Researcher: The target is 4a-hydroxytetrahydrobiopterin dehydratase, and the binder is an antibody Fv. What is the site like?

Modeller: It spans a helical stretch, an acidic loop and the face of several strands. All structures and binding changes here are computed, not measured in a laboratory.

Researcher: The target sequence is: MFVRFIVLLLVSFNQGFAKTCKLSEAELSQALPHLEAAGWALTETGDAIERIFTFSDSNEAFGFMTRCALKAESINHHPKWSNVYNRVAVTLTTHDVGGLSNLDLNMAVFMVELAG

The starting binder is: VH: DVQLQESGPSLVKPSQTLSLTCSVTGDEESLYYLSWIRKFPGNRLEYMGYVSLDGDTGYNPSLKSRISITRDTSKNQYYLDLNSVTTEDTATYYCANSGGTYWGQGTLVTVSA VL: DIVLTQSPATLSVTPGNSVSLSCRASQSVGFRLHWYQQKSHESPRLLIKYANRRASGIPSRFRGRGRGTRFRLSINSVETEDFGMYFCQQVRGPPRTFGGGTKLEIK

Structure prediction before any mutation:
């Protein structure tokens, strides 16, 4: 549901996956309920989304990060993140546009799918 | 769910530092940011500032660098230090998460000679 | 700072009637406005987030509307437990700011 909906939103916004496009306030407002249902929230500053992923152990957390790093490299868009034991705290934002972009949503979809 | 609880002195003398602790229990995984808010007599609310899981902070400019918000990662505790208090800092102090869904019960701090 | 002006300051209502509370921002906050309820001796309770989304567990009689600089909170068929203070909060720009509040009291 979340993955399919966000992909449709990106297409609906006429945004290419390879090109960086800042989300308008209307686009963000439309996406945010679905992002929240998938565990993401706007940060205190309002220009990023954040989520903490929790796994059964440190190996699972590291495996998740490794696969996300491969995806991040493939789209040239990298998260701000940290790991403590079985927890991975993730922040997604696009500095070049001063807020959230299609690349942040692309990465958010991938991370949710990978975490299962 | 997450539970937040403020603790600290209820009476502080002018010119001293007000120091409060916010203790977090329950599902700490849901708490990326911790904020402090205060309510003055007369029902005026003021956002004081935040600290993030990464230690990043942002403070209300009105507090003139008197404020410090910190955390202890090993204890799931967050701290508010407000320096050089006056009677105008008399308020009920709350800690809350960024989304506003979890609030402590609040602690009244009176600044009086 | 973004200043939020709430009106009226006090609103008297007979239970069963409906009310609307106003919040006006000094500059656009988009959809980034929350509404809180605070009863005497209680912590604030989140009612509406992001202009029009009810928080978990909030009755459907509470409804938020608006964007940009003008926002309203409606309470249909006010119940006795609804009396208290209501605050809007903008979460667009630092620092986050609150309105001065509207006191909802029994007529």

Numbering runs sequentially along each chain. H: and L: mark the binder's heavy and light chains, and unprefixed residues are the target's. Each step is compared with the parent sequence, the best so far. What does H:p.Ser98Asn + L:p.Phe31Arg do?

Modeller: The pair is predicted to bind far worse. In the parent, H:Ser98 in CDR-H3 hydrogen-bonds to Glu44, and L:Phe31 in CDR-L1 lies against Glu25, Leu28, Ser29 and Leu32. The mutant has no reliable placement, and the blame cannot be divided between the mutations.

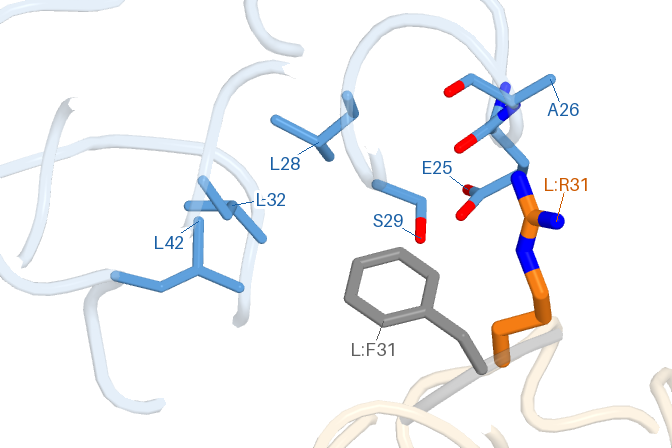
L:p.Phe31Arg near Glu25, Leu28, Ser29 and Leu32, with the old side chain gray, the new one orange and target residues blue. In every panel, a dashed line is a polar contact in that particular model; the text counts only contacts that most of the models share.

Researcher: And H:p.Glu29Asp, in CDR-H1?

Modeller: Predicted binding is about the same. The glutamate touches and hydrogen-bonds to Thr54, while the shorter aspartate has no lasting contact, so that bond seems dispensable. The parent stays.

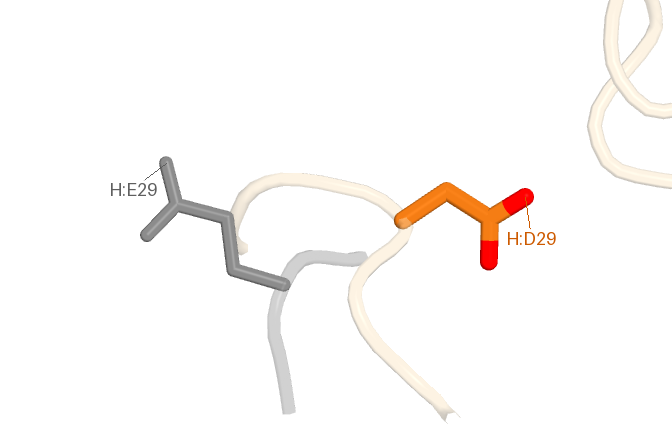
H:p.Glu29Asp, with the old binder overlaid on the new pose and no target residue near enough to draw.

Researcher: What about H:p.Tyr50Val, in CDR-H2?

Modeller: It is predicted to bind much worse. The tyrosine rests against Glu44, and with valine the pose becomes uncertain. A short, branched side chain probably cannot replace the ring's broad surface.

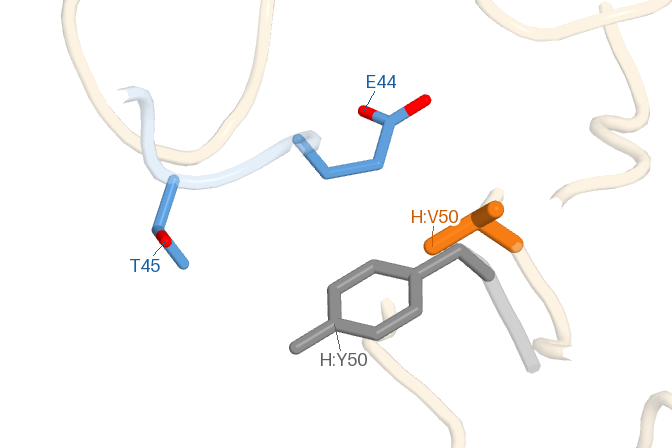
H:p.Tyr50Val beside Glu44 and Thr45.

Researcher: And L:p.Tyr50Gly, in CDR-L2?

Modeller: Far worse binding is predicted. This tyrosine covers Leu32 and Leu42. Glycine presumably leaves those hydrophobic side chains exposed, and no dependable complex emerges.

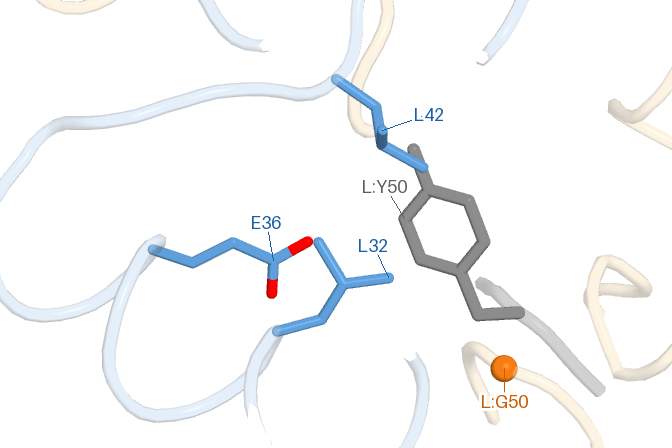
L:p.Tyr50Gly with Leu32, Glu36 and Leu42.

Researcher: How does L:p.Pro94Leu fare, in CDR-L3?

Modeller: It is predicted to bind better and joins the parent sequence. Proline has no consistent partner, whereas leucine reaches Thr45, plausibly adding nonpolar contact. H:Tyr50 also meets Thr45 now, while H:Tyr33 leaves Glu50.

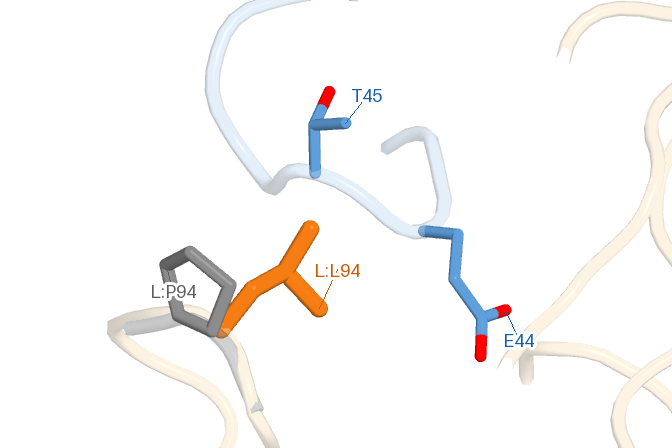
L:p.Pro94Leu beside Glu44 and Thr45.

Researcher: What happens with H:p.Asp54Phe, in CDR-H2?

Modeller: Predicted binding hardly changes, so it is not kept. Aspartate touches only Lys80, while phenylalanine spreads over Lys80, Trp81, Ser82 and Ala89. Meanwhile H:Tyr32 trades Ala89 and its Thr91 hydrogen bond for Arg51 and backbone bonds to Gly39 and Ile52. The gains and losses may cancel.

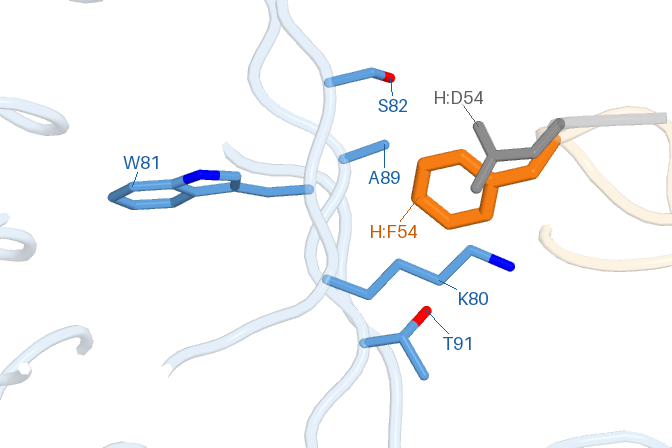
H:p.Asp54Phe with Lys80, Trp81, Ser82, Ala89 and Thr91.

Researcher: And L:p.Phe31Asp?

Modeller: This is predicted to bind far worse. The ring's contacts along the helix give way to an unresolved pose. A small, charged group likely suits Leu28 and Leu32 poorly, and Glu25 may repel it.

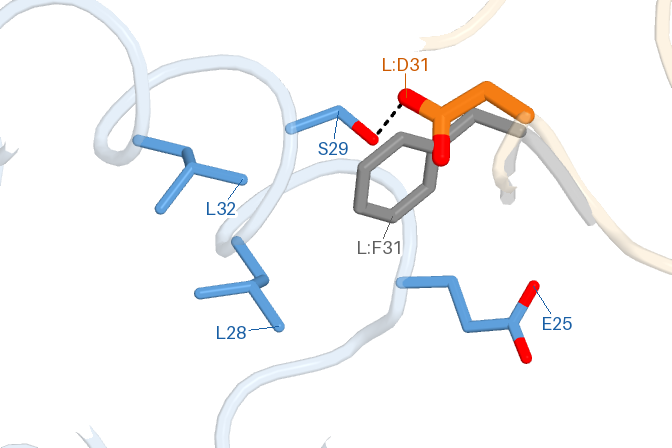
L:p.Phe31Asp with Glu25, Leu28, Ser29 and Leu32.

Researcher: What about its neighbour, with L:p.Arg32Ile?

Modeller: That mutant is predicted to bind much worse. Arginine forms a salt bridge with Glu25 and a hydrogen bond to the Gly46 backbone. Isoleucine's side chain can make neither, which may explain why the binder finds no settled position.

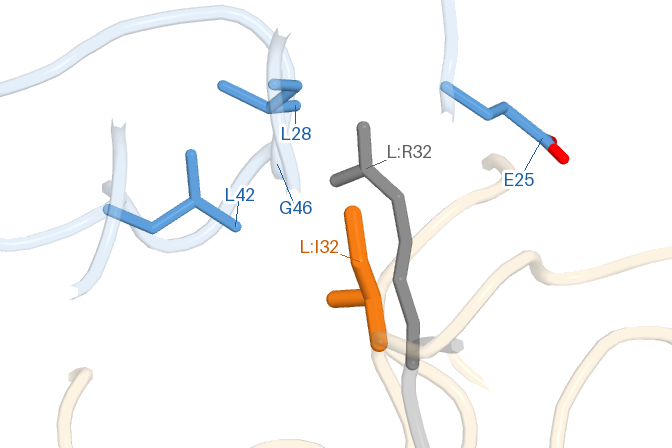
L:p.Arg32Ile with Glu25, Leu28, Leu42 and Gly46.

Researcher: What does H:p.Tyr32Pro do, in CDR-H1?

Modeller: It leaves predicted binding about level, and the parent stands. Proline keeps the tyrosine's contacts with Glu50 and Ile52 but gives up Ala89 and the Thr91 hydrogen bond, while H:Tyr33 regains Glu50. The ring appears optional.

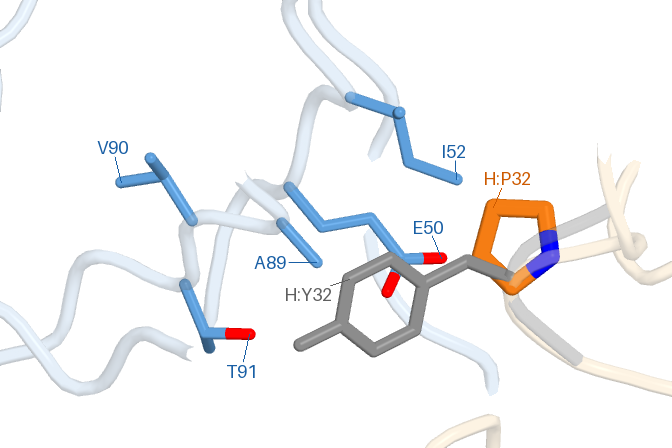
H:p.Tyr32Pro with Glu50, Ile52, Ala89, Val90 and Thr91.

Researcher: And L:p.Leu94Ser?

Modeller: Serine is predicted to bind worse, so leucine remains. Both this position and H:Tyr50 lose Thr45, though H:Tyr33 picks up Glu50. As with proline, the side chain seems to lack the necessary reach.

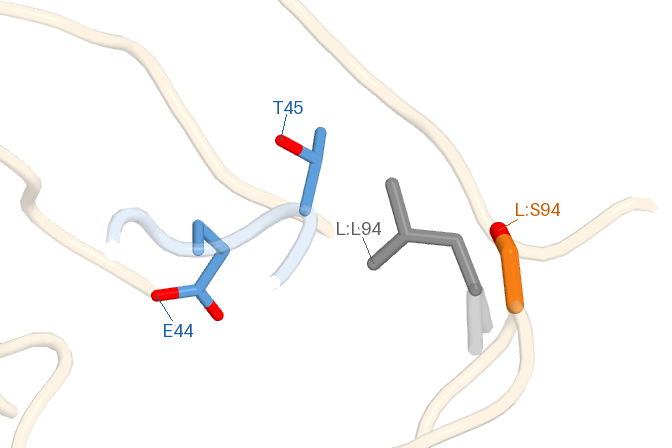
L:p.Leu94Ser beside Glu44 and Thr45.

Researcher: How about L:p.Gly30Ser, in CDR-L1?

Modeller: The mutant is predicted to bind better and becomes the parent sequence. Glycine only grazes Glu25, whereas serine sits against it and donates a hydrogen bond. That apparently outweighs losing the H:Tyr50 contact with Thr45 and the L:Arg96 bond to the Glu44 backbone.

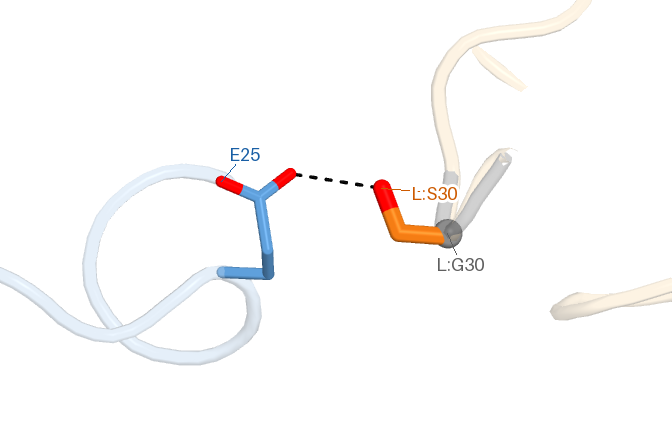
L:p.Gly30Ser beside Glu25.

Researcher: And L:p.Phe31Tyr?

Modeller: It is predicted to bind far worse. Just one added hydroxyl turns the fit against the helix into an unreliable pose. Taken with aspartate and, less cleanly, arginine, this suggests a snug spot that rejects polar groups.

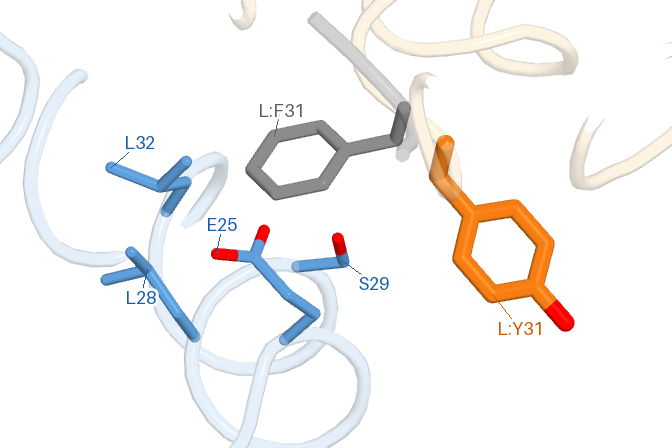
L:p.Phe31Tyr with Glu25, Leu28, Ser29 and Leu32.

Researcher: What about combining H:p.Glu29Asp + H:p.Tyr32Pro?

Modeller: Predicted binding is essentially unchanged, as with each alone, and neither is kept. H:Glu29 touches Arg87 in this parent, and aspartate loses that. Of the tyrosine's partners, proline retains only Glu50, which H:Tyr33 also reaches. Both positions seem tolerant.

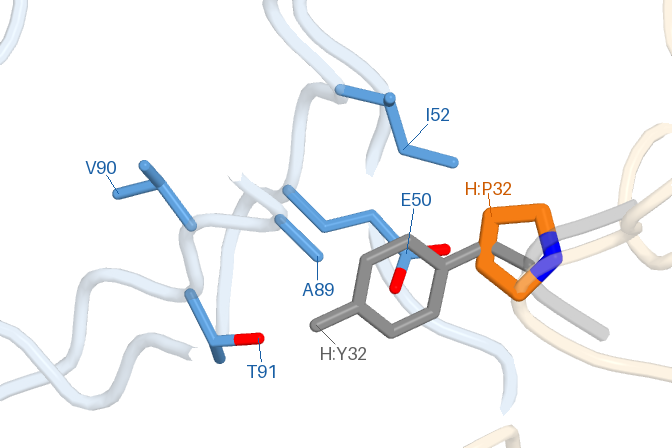
H:p.Tyr32Pro with Glu50, Ile52, Ala89, Val90 and Thr91.

Researcher: And H:p.Ser30Ile + H:p.Tyr33Leu, both in CDR-H1?

Modeller: Together they are predicted to bind much worse. H:Ser30 skims Ile52 and Arg87, and isoleucine skims just Ile52. H:Tyr33 lies against Thr43 and Glu44, whereas leucine meets Glu50, and H:Ser35 gains a hydrogen bond to Glu44. These shifts do not clearly explain so large a drop, and neither mutation is isolated.

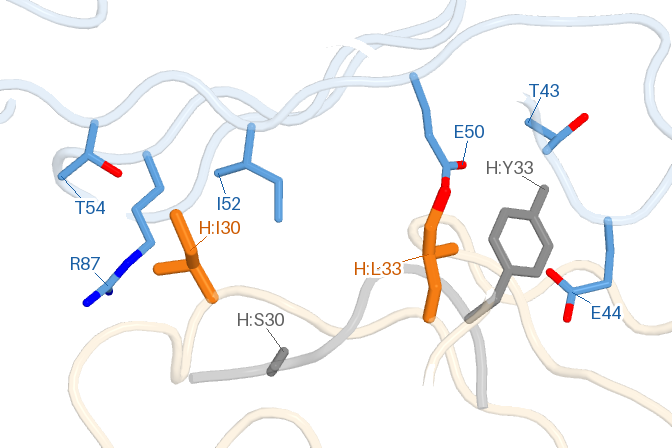
H:p.Ser30Ile + H:p.Tyr33Leu with Thr43, Glu44, Glu50, Ile52, Thr54 and Arg87.

Researcher: How does H:p.Tyr32Phe + H:p.Leu34Trp fare?

Modeller: There is no real change in predicted binding, so the parent stays. Phenylalanine loses the Thr91 hydrogen bond and adds Arg51, while H:34 engages the target as neither leucine nor tryptophan. Contacts also appear from H:Tyr33 to Glu50, H:Ser98 to Glu44 and L:Arg92 to Glu25, so extra contacts need not mean an improvement.

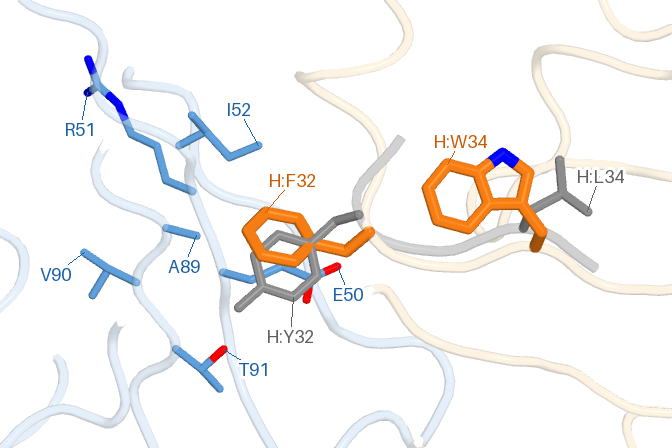
H:p.Tyr32Phe + H:p.Leu34Trp with Glu50, Arg51, Ile52, Ala89, Val90 and Thr91.

Researcher: And H:p.Tyr33Ala + H:p.Asp54Phe?

Modeller: This pair is predicted to bind better and is carried forward. Alanine gives up Thr43 and Glu44 and only brushes Glu50. Phenylalanine exchanges a salt bridge with Lys80 for broad contact with Lys80, Trp81, Ser82, Ala89, Val90 and Thr91. H:Leu53 gains Glu50, while H:Tyr32 leaves Glu50, Ile52 and Ala89. Alanine may let the loops resettle around the new ring. However, it never appears alone, and phenylalanine alone is neutral in an earlier parent, so the credit goes to the pair.

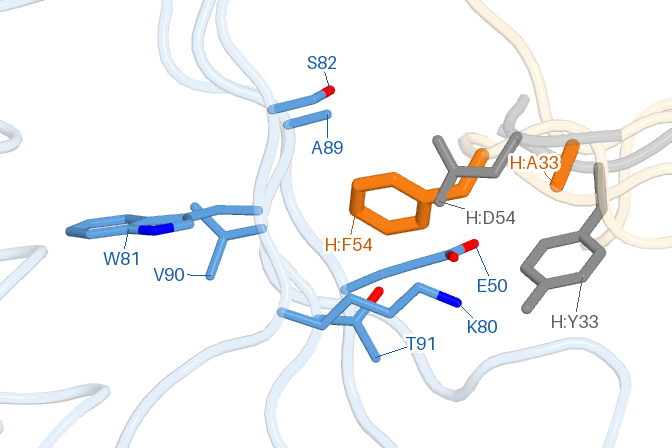
H:p.Tyr33Ala + H:p.Asp54Phe with Glu50, Lys80, Trp81, Ser82, Ala89, Val90 and Thr91.

Researcher: Which design is best overall?

Modeller: The one carrying H:p.Tyr33Ala + H:p.Asp54Phe + L:p.Gly30Ser + L:p.Pro94Leu. It is predicted to bind far better than the start, with a confidently modelled interface.

Its sequence is: VH: DVQLQESGPSLVKPSQTLSLTCSVTGDEESLYALSWIRKFPGNRLEYMGYVSLFGDTGYNPSLKSRISITRDTSKNQYYLDLNSVTTEDTATYYCANSGGTYWGQGTLVTVSA VL: DIVLTQSPATLSVTPGNSVSLSCRASQSVSFRLHWYQQKSHESPRLLIKYANRRASGIPSRFRGRGRGTRFRLSINSVETEDFGMYFCQQVRGLPRTFGGGTKLEIK

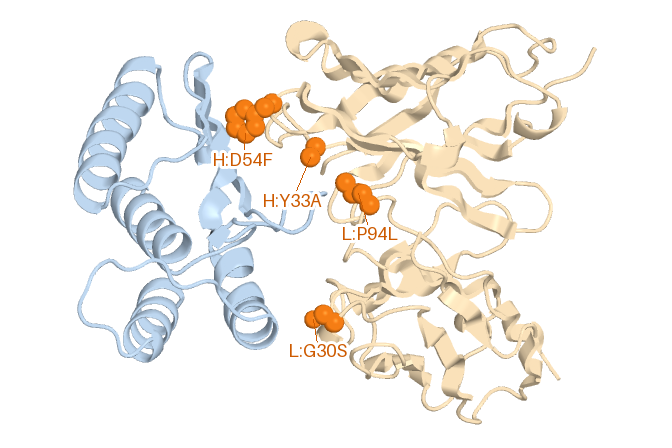
The whole final complex, with the target pale blue, the binder pale orange and side chains that differ from the start as orange spheres.

Researcher: So what does this target want from a binder?

Modeller: Along the helix, the predictions favor aromatic cover for the leucines: L:Phe31 over Leu28 and Leu32, and L:Tyr50 over Leu32 and Leu42. They favor a positive charge and a hydrogen-bond donor for Glu25, supplied by L:Arg32 and L:Ser30. L:Lys49 and L:Arg53 pair with Glu36, though no step tests them.

At the acidic loop, they favor the H:Tyr50 ring against Glu44, which H:Tyr47, H:Ser98 and L:Arg96 also hold, and a hydrophobic side chain at L:94 long enough to reach Thr45. On the strands, they favor H:Phe54 together with a small H:Ala33, while H:Asp56 supplies a salt bridge to Lys80. H:29 and H:32 tolerate the changes tried, without gain.

The predictions argue against polar groups at L:31, removing the charge at L:32, shrinking either chain's Tyr50 or L:Leu94, and combining H:Ile30 with H:Leu33.